The target is a DNA-binding transcriptional regulator of the MarR family.

Target sequence: MTDTSKPDTSKPDDKPDDSKPLPPDDLAPRLYEVFAVLGPLYRRVSRKVELNEPIEGLSIGVRAVLDLLRAQGPLTVPQMGRAQALSRQFVQRMVNEAAAHGLVEAVANPAHQRSSLIRLTDDGRTAIDAVITRESALLKRVGGDLTDADVERCVRVLTRMLEVFEDVDVN

Starting minibinder sequence: MTREERLFLKAFLLYALAASAAARGDRRRFERYFRRFRKTLRAFMRETGGRPGEKIDLVLLANIELSRARKAFARQ

Predicted starting complex, target first:
């Protein structure tokens, strides 16, 4: 008995045949459709930034410093740079900005006389906790009819598109 | 596209792929995309000089989110 017991897998109807590779001339315009979606996607990330920054007066760079200190406790500027893959100069500028707003402070480093530990003030902890709470609420709204197969296909397409940018690996 | 634009888009794609791997609990894929994201982040920061702007903000936010995800893997 030849039988494939196929549960009623009602895939989105009338989708293109996904068992055949598209020829290059047909593929190019479909990849442009993917790039077109990237615009709205990054705008949603930008809106998340806008919702947080004006309320707290935090730039994203300052927020990176606060978030790291919240998660790991007091750190030196070089330690923060290594943890975030950011230059010491950039981190120092963000620490200086955070300190000017009363969000962090330098304290003595008993392990190293020549470097200060940076830590959150009470105001700094309050500020970053508020940001994280608002961000968490936003993430719970994703849902609907997306399937595992939808996500896997998206990942595969994005992976192929990443190959277009291989020339920026010269570093 | 300019080099800055290419680096931004590469970082954003790597962020999306790393975030997807983290959501699925796929530590191996996450670490591969995360390393490439961090290399791209460093190049992007050099290219822009770290000057304030929308692209800088988006890449820094992505870095924050991926850093949290990586730490969550380290706890388990």
């Amino acid at each position: 008995m030849t039988d494939t017991s196929k549960p009623d897998t009602s895939k989105p109807d009338d989708k293109p045949d996904d068992s055949k590779p598209l020829p290059p001339d047909d593929l190019a315009p479909r990849l442009y459709e993917v790039f077109a979606v990237l615009g709205p996607l990054y705008r949603r990330v930008s809106r998340k930034v806008e919702l947080n920054e004006p309320i707290e007066g935090l730039s994203i760079g300052v927020r990176a410093v606060l978030d790291l200190l919240r998660a790991q406790g007091p750190l030196t500027v070089p330690q923060m740079g290594r943890a975030q893959a950011l230059s010491r100069q950039f981190v120092q500028r963000m620490v200086n900005e955070a300190a000017a707003h009363g969000l962090v402070e330098a304290v003595a480093n008993p392990a190293h006389q020549r470097s200060s530990l940076i830590r959150l003030t009470d105001d700094g902890r309050t500020a970053i906790d508020a940001v994280i709470t608002r961000e968490s609420a936003l993430l719970k709204r994703v849902g609907g009819d997306l399937t595992d197969a939808d996500v896997e296909r998206c990942v595969r397409v994005l992976t192929r598109m990443l190959e277009v940018f291989e020339d920026v690996d010269v570093n | 596209m300019t080099r800055e634009e290419r680096l931004f888009l590469k970082a954003f794609l790597l962020y999306a792929l790393a975030a997807s791997a983290a959501a699925r609990g796929d530590r191996r894929r996450f670490e591969r995309y995360f390393r490439r994201f961090r290399k791209t982040l460093r190049a992007f920061m050099r290219e822009t000089g770290g000057r304030p702007g929308e692209k800088i903000d988006l890449v820094l936010l992505a870095n924050i989110e991926l850093s949290r995800a990586r730490k969550a893997f380290a706890r388990q």

All structures and binding effects described here were computed, not measured.

## Mutant 1: R6Q/L17I/K71Y

In the starting binder, R6 lay against target F165 and V168, L17 against target L158, T159 and L162, and K71 against target A71. With R6Q/L17I/K71Y, the modelled interface improved, and this mutant became the incumbent, the best design so far.

Y71 hydrogen-bonded to the backbone of target A71 and reached Q72, while Q6 and I17 let go of target F165 and L158, respectively. The tyrosine may have helped, but the mutations came together and cannot be credited separately.

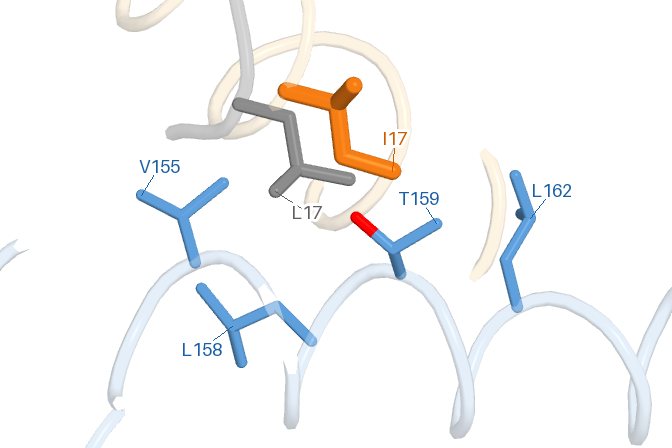
Binder L17I, with the old side chain in gray, the new one in orange, and target V155, L158, T159 and L162 in blue. Here and below, any dashes link polar atoms that lie close in one sampled model; some don't hold up in repeat predictions, and the text doesn't count them.

## Mutant 2: Q6E/L9I

Q6E/L9I altered the binder's first helix, where Q6 touched target V168 and L9 touched target F35 and F165. Predicted binding was essentially unchanged, and the incumbent stayed. I9 kept the leucine's partners, as might be expected of a conservative swap, and E6 added target F165 without evident benefit.

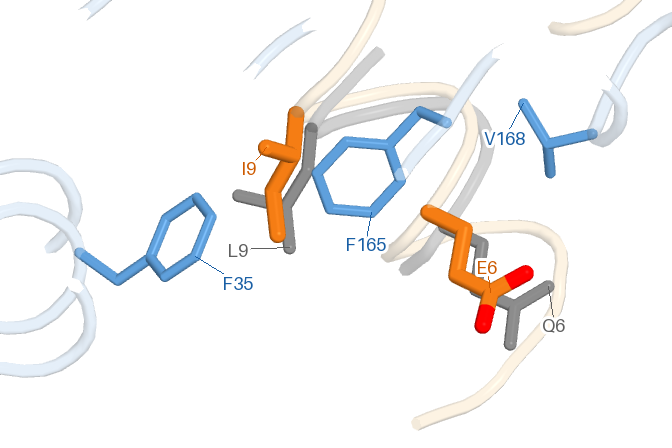
Binder Q6E/L9I beside target F35, F165 and V168.

## Mutant 3: Y15I/R24W

Binder Y15 had no stable target contact, and R24 only grazed target E152. Y15I/R24W was predicted to diminish binding. W24 rested against target D148, while I15 stayed out of contact. Removing a positive charge near acidic residues may have hurt, though losing the tyrosine could also have affected the binder's own packing.

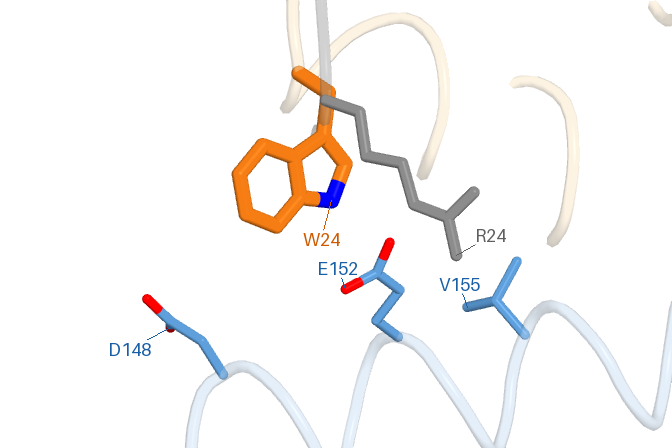
Binder R24W with target D148, E152 and V155.

## Mutant 4: Y15F/N63E

Y15F/N63E replaced the same tyrosine along with binder N63, which hydrogen-bonded to the backbone and side chain of target Q84. The modelled interface held level, and neither mutation was kept. E63 still touched that glutamine without the hydrogen bonds, suggesting that they were dispensable.

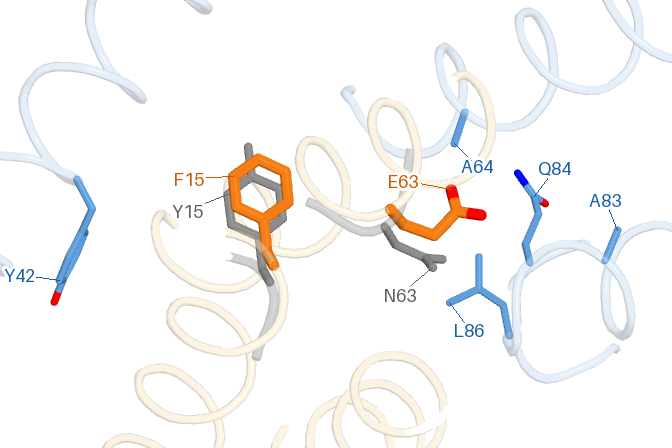
Binder Y15F/N63E with target Y42, A64, A83, Q84 and L86.

## Mutant 5: D57L

On the binder's third helix, D57 touched target I60 and sat near the like charge of target E50. With D57L, the modelled interface deteriorated. The leucine removed the charge pairing and met target V49 as well as I60. A likely cost was placing a nonpolar group beside the target's glutamate, which favors water or polar partners.

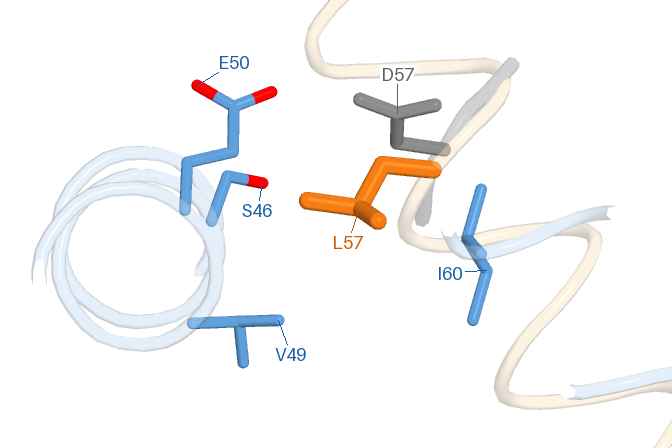
Binder D57L among target S46, V49, E50 and I60.

## Mutant 6: R68M

Binder R68, also on the third helix, formed a salt bridge with target D67 while lying near target R63. R68M was predicted to diminish binding sharply. Methionine found target L68 and A71 but offered the aspartate neither a charge nor a hydrogen bond donor. The salt bridge apparently outweighed any repulsion between the arginines.

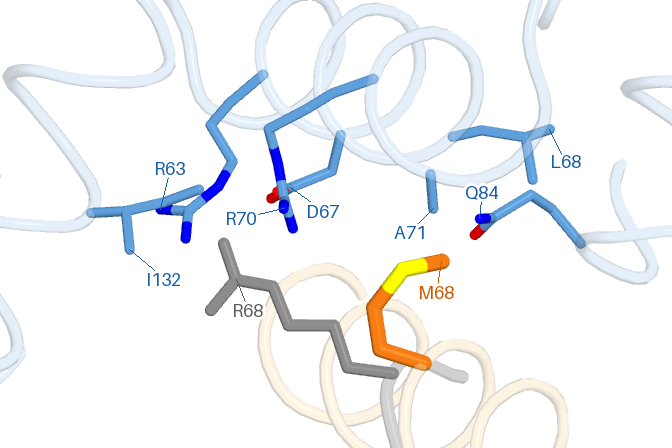
Binder R68M with target R63, D67, L68 and A71.

## Mutant 7: K39G

K39G removed a side chain on the binder's second helix that touched target D169. Predicted binding hardly moved, so the incumbent remained. Glycine made no lasting target contact, which suggests that the lysine had contributed little despite its acidic neighbor.

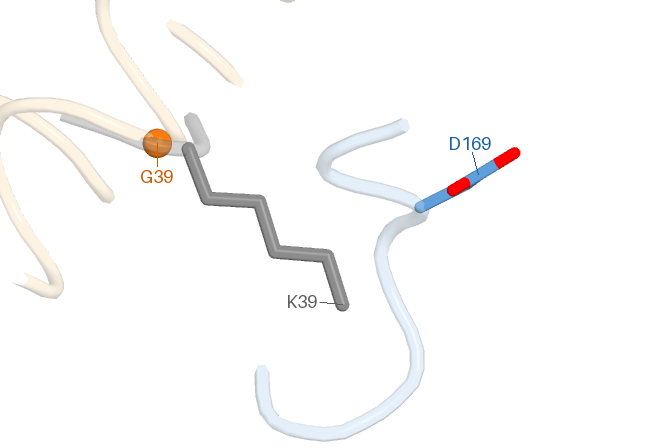
Binder K39G near target D169.

## Mutant 8: R38K

Binder R38 hydrogen-bonded to the backbone of target A83 and lay along Q84 and A85. Under R38K, the modelled interface deteriorated. Lysine retained only target A85. Since the charge was preserved, the loss probably reflected the smaller side chain's poorer coverage of this stretch.

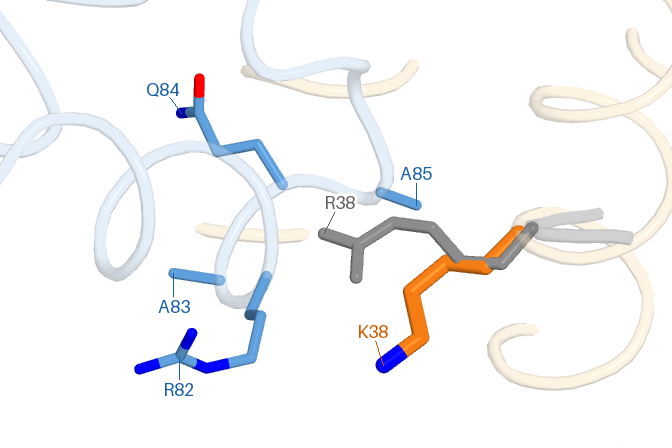
Binder R38K beside target R82, A83, Q84 and A85.

## Mutant 9: F12Y

F12Y added a hydroxyl to a first-helix ring that leaned on target L38. The mutation was predicted to be neutral and was not carried forward. Y12 contacted target Y42 instead, perhaps exchanging one contact for another of similar worth.

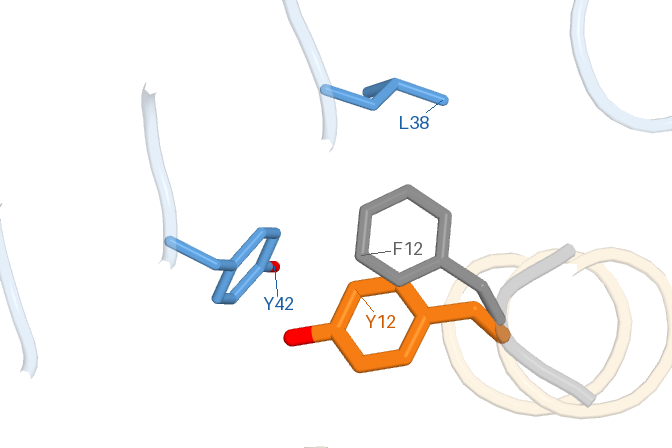
Binder F12Y with target L38 and Y42.

## Mutant 10: M1N/T40Q

Binder M1 brushed target F165, and binder T40 hydrogen-bonded to target D169. M1N/T40Q diminished predicted binding. Neither new residue held a target contact, and binder R3, Q6 and K10 lost interactions with target V168. The hold on the target's C-terminal tail seems to have loosened, though either mutation could have been responsible.

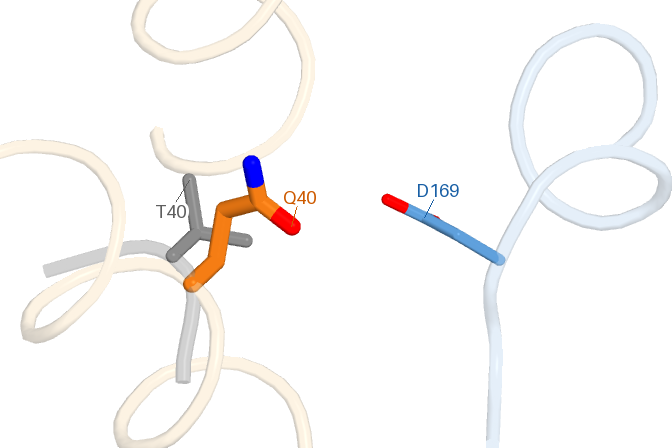
Binder T40Q near target D169.

## Mutant 11: G50L/E54R

G50L/E54R changed a loop glycine whose backbone hydrogen-bonded to target R93 and a glutamate that touched target R43. The modelled interface deteriorated.

L50 reached target F90, while R54 met target Y42 and S46 and formed a salt bridge with E50. These gains do not explain the result. Glycine can adopt backbone shapes that leucine disfavors, so loop strain is one possibility.

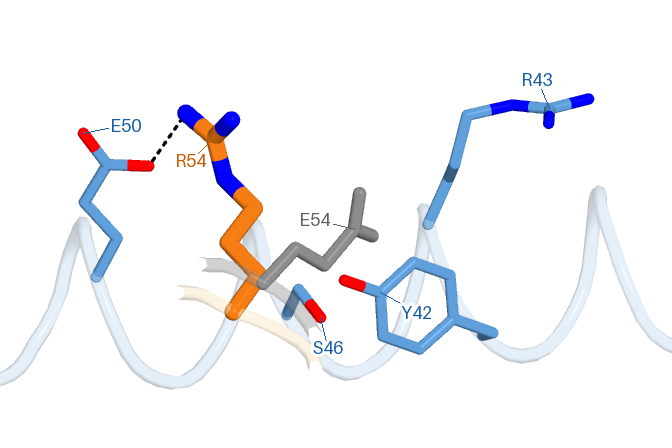
Binder E54R with target Y42, R43, S46 and E50.

## Mutant 12: R68H

R68H put histidine in place of the arginine paired with target D67. It was predicted to diminish binding. H68 kept a hydrogen bond to that aspartate, but the salt bridge was gone. A shorter, mostly neutral side chain probably made only a partial substitute.

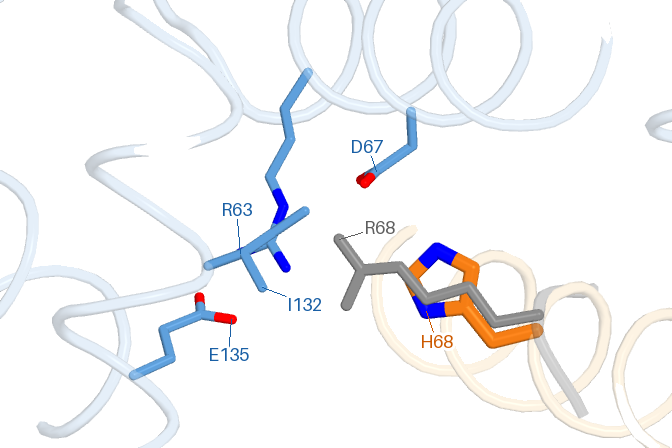
Binder R68H with target R63, D67, I132 and E135.

## Mutant 13: M1V/R38I/R68N

In the incumbent, M1 skimmed target F165, R38 spanned target A83 to A85, and R68 paired with target D67. M1V/R38I/R68N caused the modelled interface to deteriorate.

V1 had no stable partner, I38 touched only target A85, and N68 turned to target A71 and hydrogen-bonded to Q72. The losses at binder positions 38 and 68 echoed the single mutants, so both may have contributed.

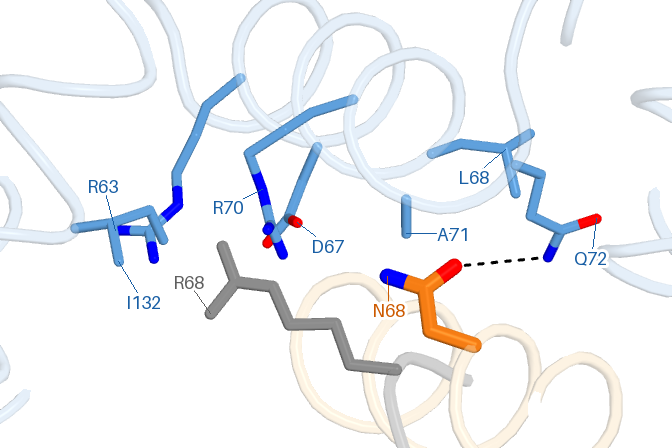
Binder R68N with target R63, D67, A71 and Q72.

## Mutant 14: L9W

Binder L9 rested against the aromatic rings of target F35 and F165. L9W was predicted to boost binding, and this mutant became the incumbent. Tryptophan kept target F165 and extended to L38 and Y42. Its broad ring probably covered more of this hydrophobic surface than leucine or isoleucine could.

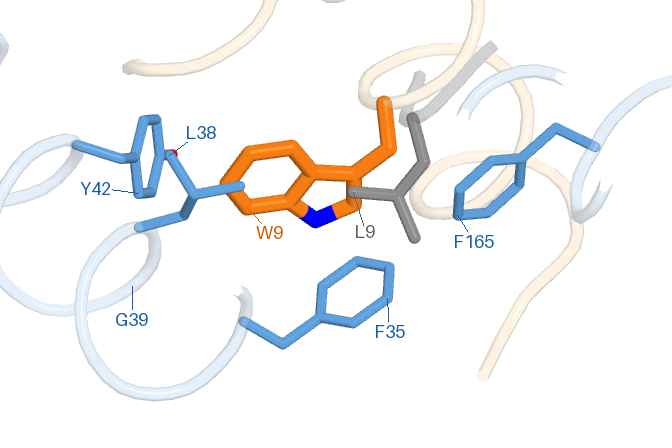
Binder L9W among target F35, L38, G39, Y42 and F165.

## Mutant 15: Q6Y/R24N/R38Q

In the new incumbent, Q6 touched target V168, R24 formed salt bridges with target D148 and E152, and R38 still spanned target A83 to A85. With Q6Y/R24N/R38Q, the modelled interface deteriorated severely.

Y6 gained hydrogen bonds to the backbone of target F165 and V168, but N24 lost contact and Q38 kept only target A85. Losing the arginines plausibly outweighed any gain from the tyrosine, although their effects were not separated.

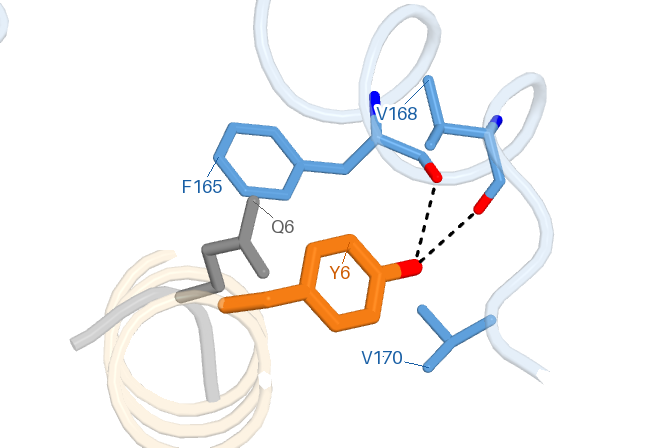
Binder Q6Y beside target F165, V168 and V170.

## Mutant 16: R38W/L58F

R38W/L58F replaced the arginine along target A83 to A85 and a third-helix leucine that touched target Y42 and S46. The modelled interface improved greatly, and both mutations entered the incumbent.

W38 lay across target A83, Q84 and A85 without arginine's hydrogen bond, while F58 met target Y42 and V45. Lysine, isoleucine and glutamine at binder position 38 had reached only target A85, so coverage may matter more there than charge. Neither mutation was tried alone, leaving their shares of the gain unknown.

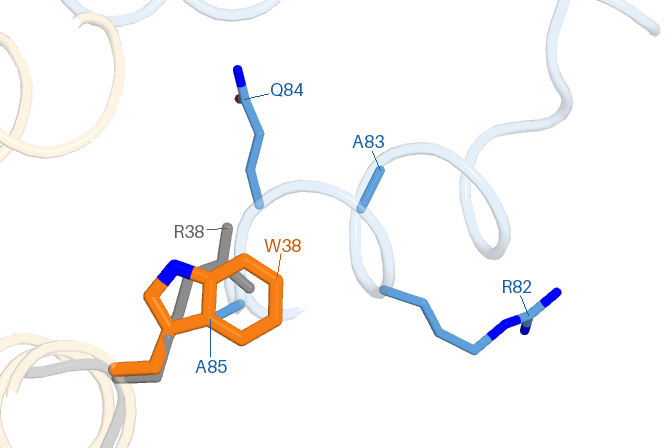
Binder R38W beside target R82, A83, Q84 and A85.

## Mutant 17: L13M/R36K/R46L

Binder L13 nestled among target L158, M161, L162 and F165. On the second helix, R36 formed a salt bridge with target E166, and R46 hydrogen-bonded to the backbone of target V170 and N171. L13M/R36K/R46L was predicted to diminish binding.

M13 traded target F165 for F35, while K36 and L46 made no lasting contact. The lost polar links to the target's tail seem the likelier cause, though the methionine cannot be excluded.

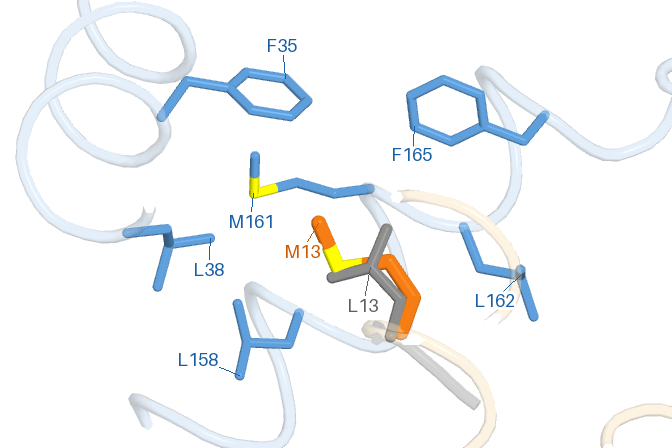
Binder L13M among target F35, L38, L158, M161, L162 and F165.

## Mutant 18: D57N

D57N neutralized the binder aspartate that touched target I60 and lay near E50. Predicted binding stayed about the same, and the incumbent was retained. N57 kept target I60 and hydrogen-bonded to the glutamate. Together with D57L, this suggests that polarity mattered here more than charge.

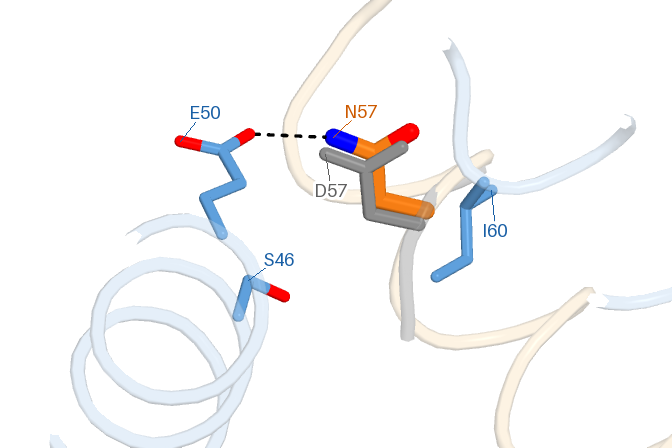
Binder D57N with target S46, E50 and I60.

## The resulting design

Mutant 16 was the best overall, carrying R6Q/L9W/L17I/R38W/L58F/K71Y relative to the start. Its interface was modelled with confidence, and its predicted binding was far better than that of the starting design.

Final sequence: MTREEQLFWKAFLLYAIAASAAARGDRRRFERYFRRFWKTLRAFMRETGGRPGEKIDFVLLANIELSRARYAFARQ

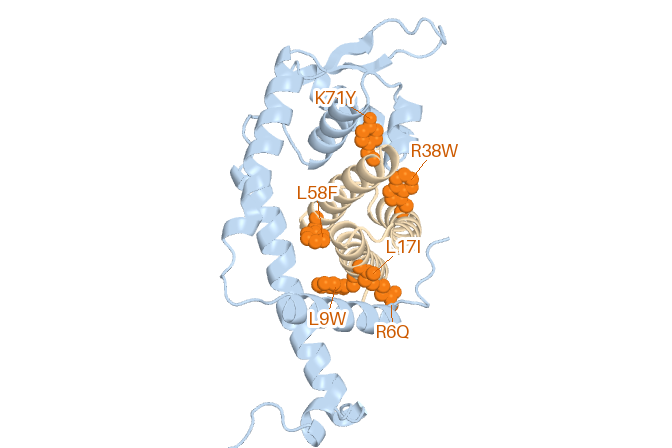
The final complex, with the target in pale blue, the binder in pale orange, and side chains that differ from the start as orange spheres.

## What this target wants from a binder

The predictions favor broad hydrophobic coverage. On the binder's first helix, W9 and F12 covered the surface around target L38 and Y42, while L13, L14 and I17 gathered around target L162. Binder W38 and F58 were favored as a pair, facing target A83 to A85 and target Y42 and V45, respectively. Binder Y71, beside target A71 and Q72, was supported only as part of a combination.

Around these surfaces, the predictions favor arginine at binder position 68, opposite target D67, and a polar residue such as aspartate or asparagine at 57. Less directly, the combined mutants support keeping binder R24 near target D148, binder R36, T40 and R46 along the target's tail, and binder G50 and E54.

The changes to avoid, by these predictions, are smaller side chains at binder position 38, leucine at 57, and loss of the salt bridge at 68, especially to nonpolar methionine.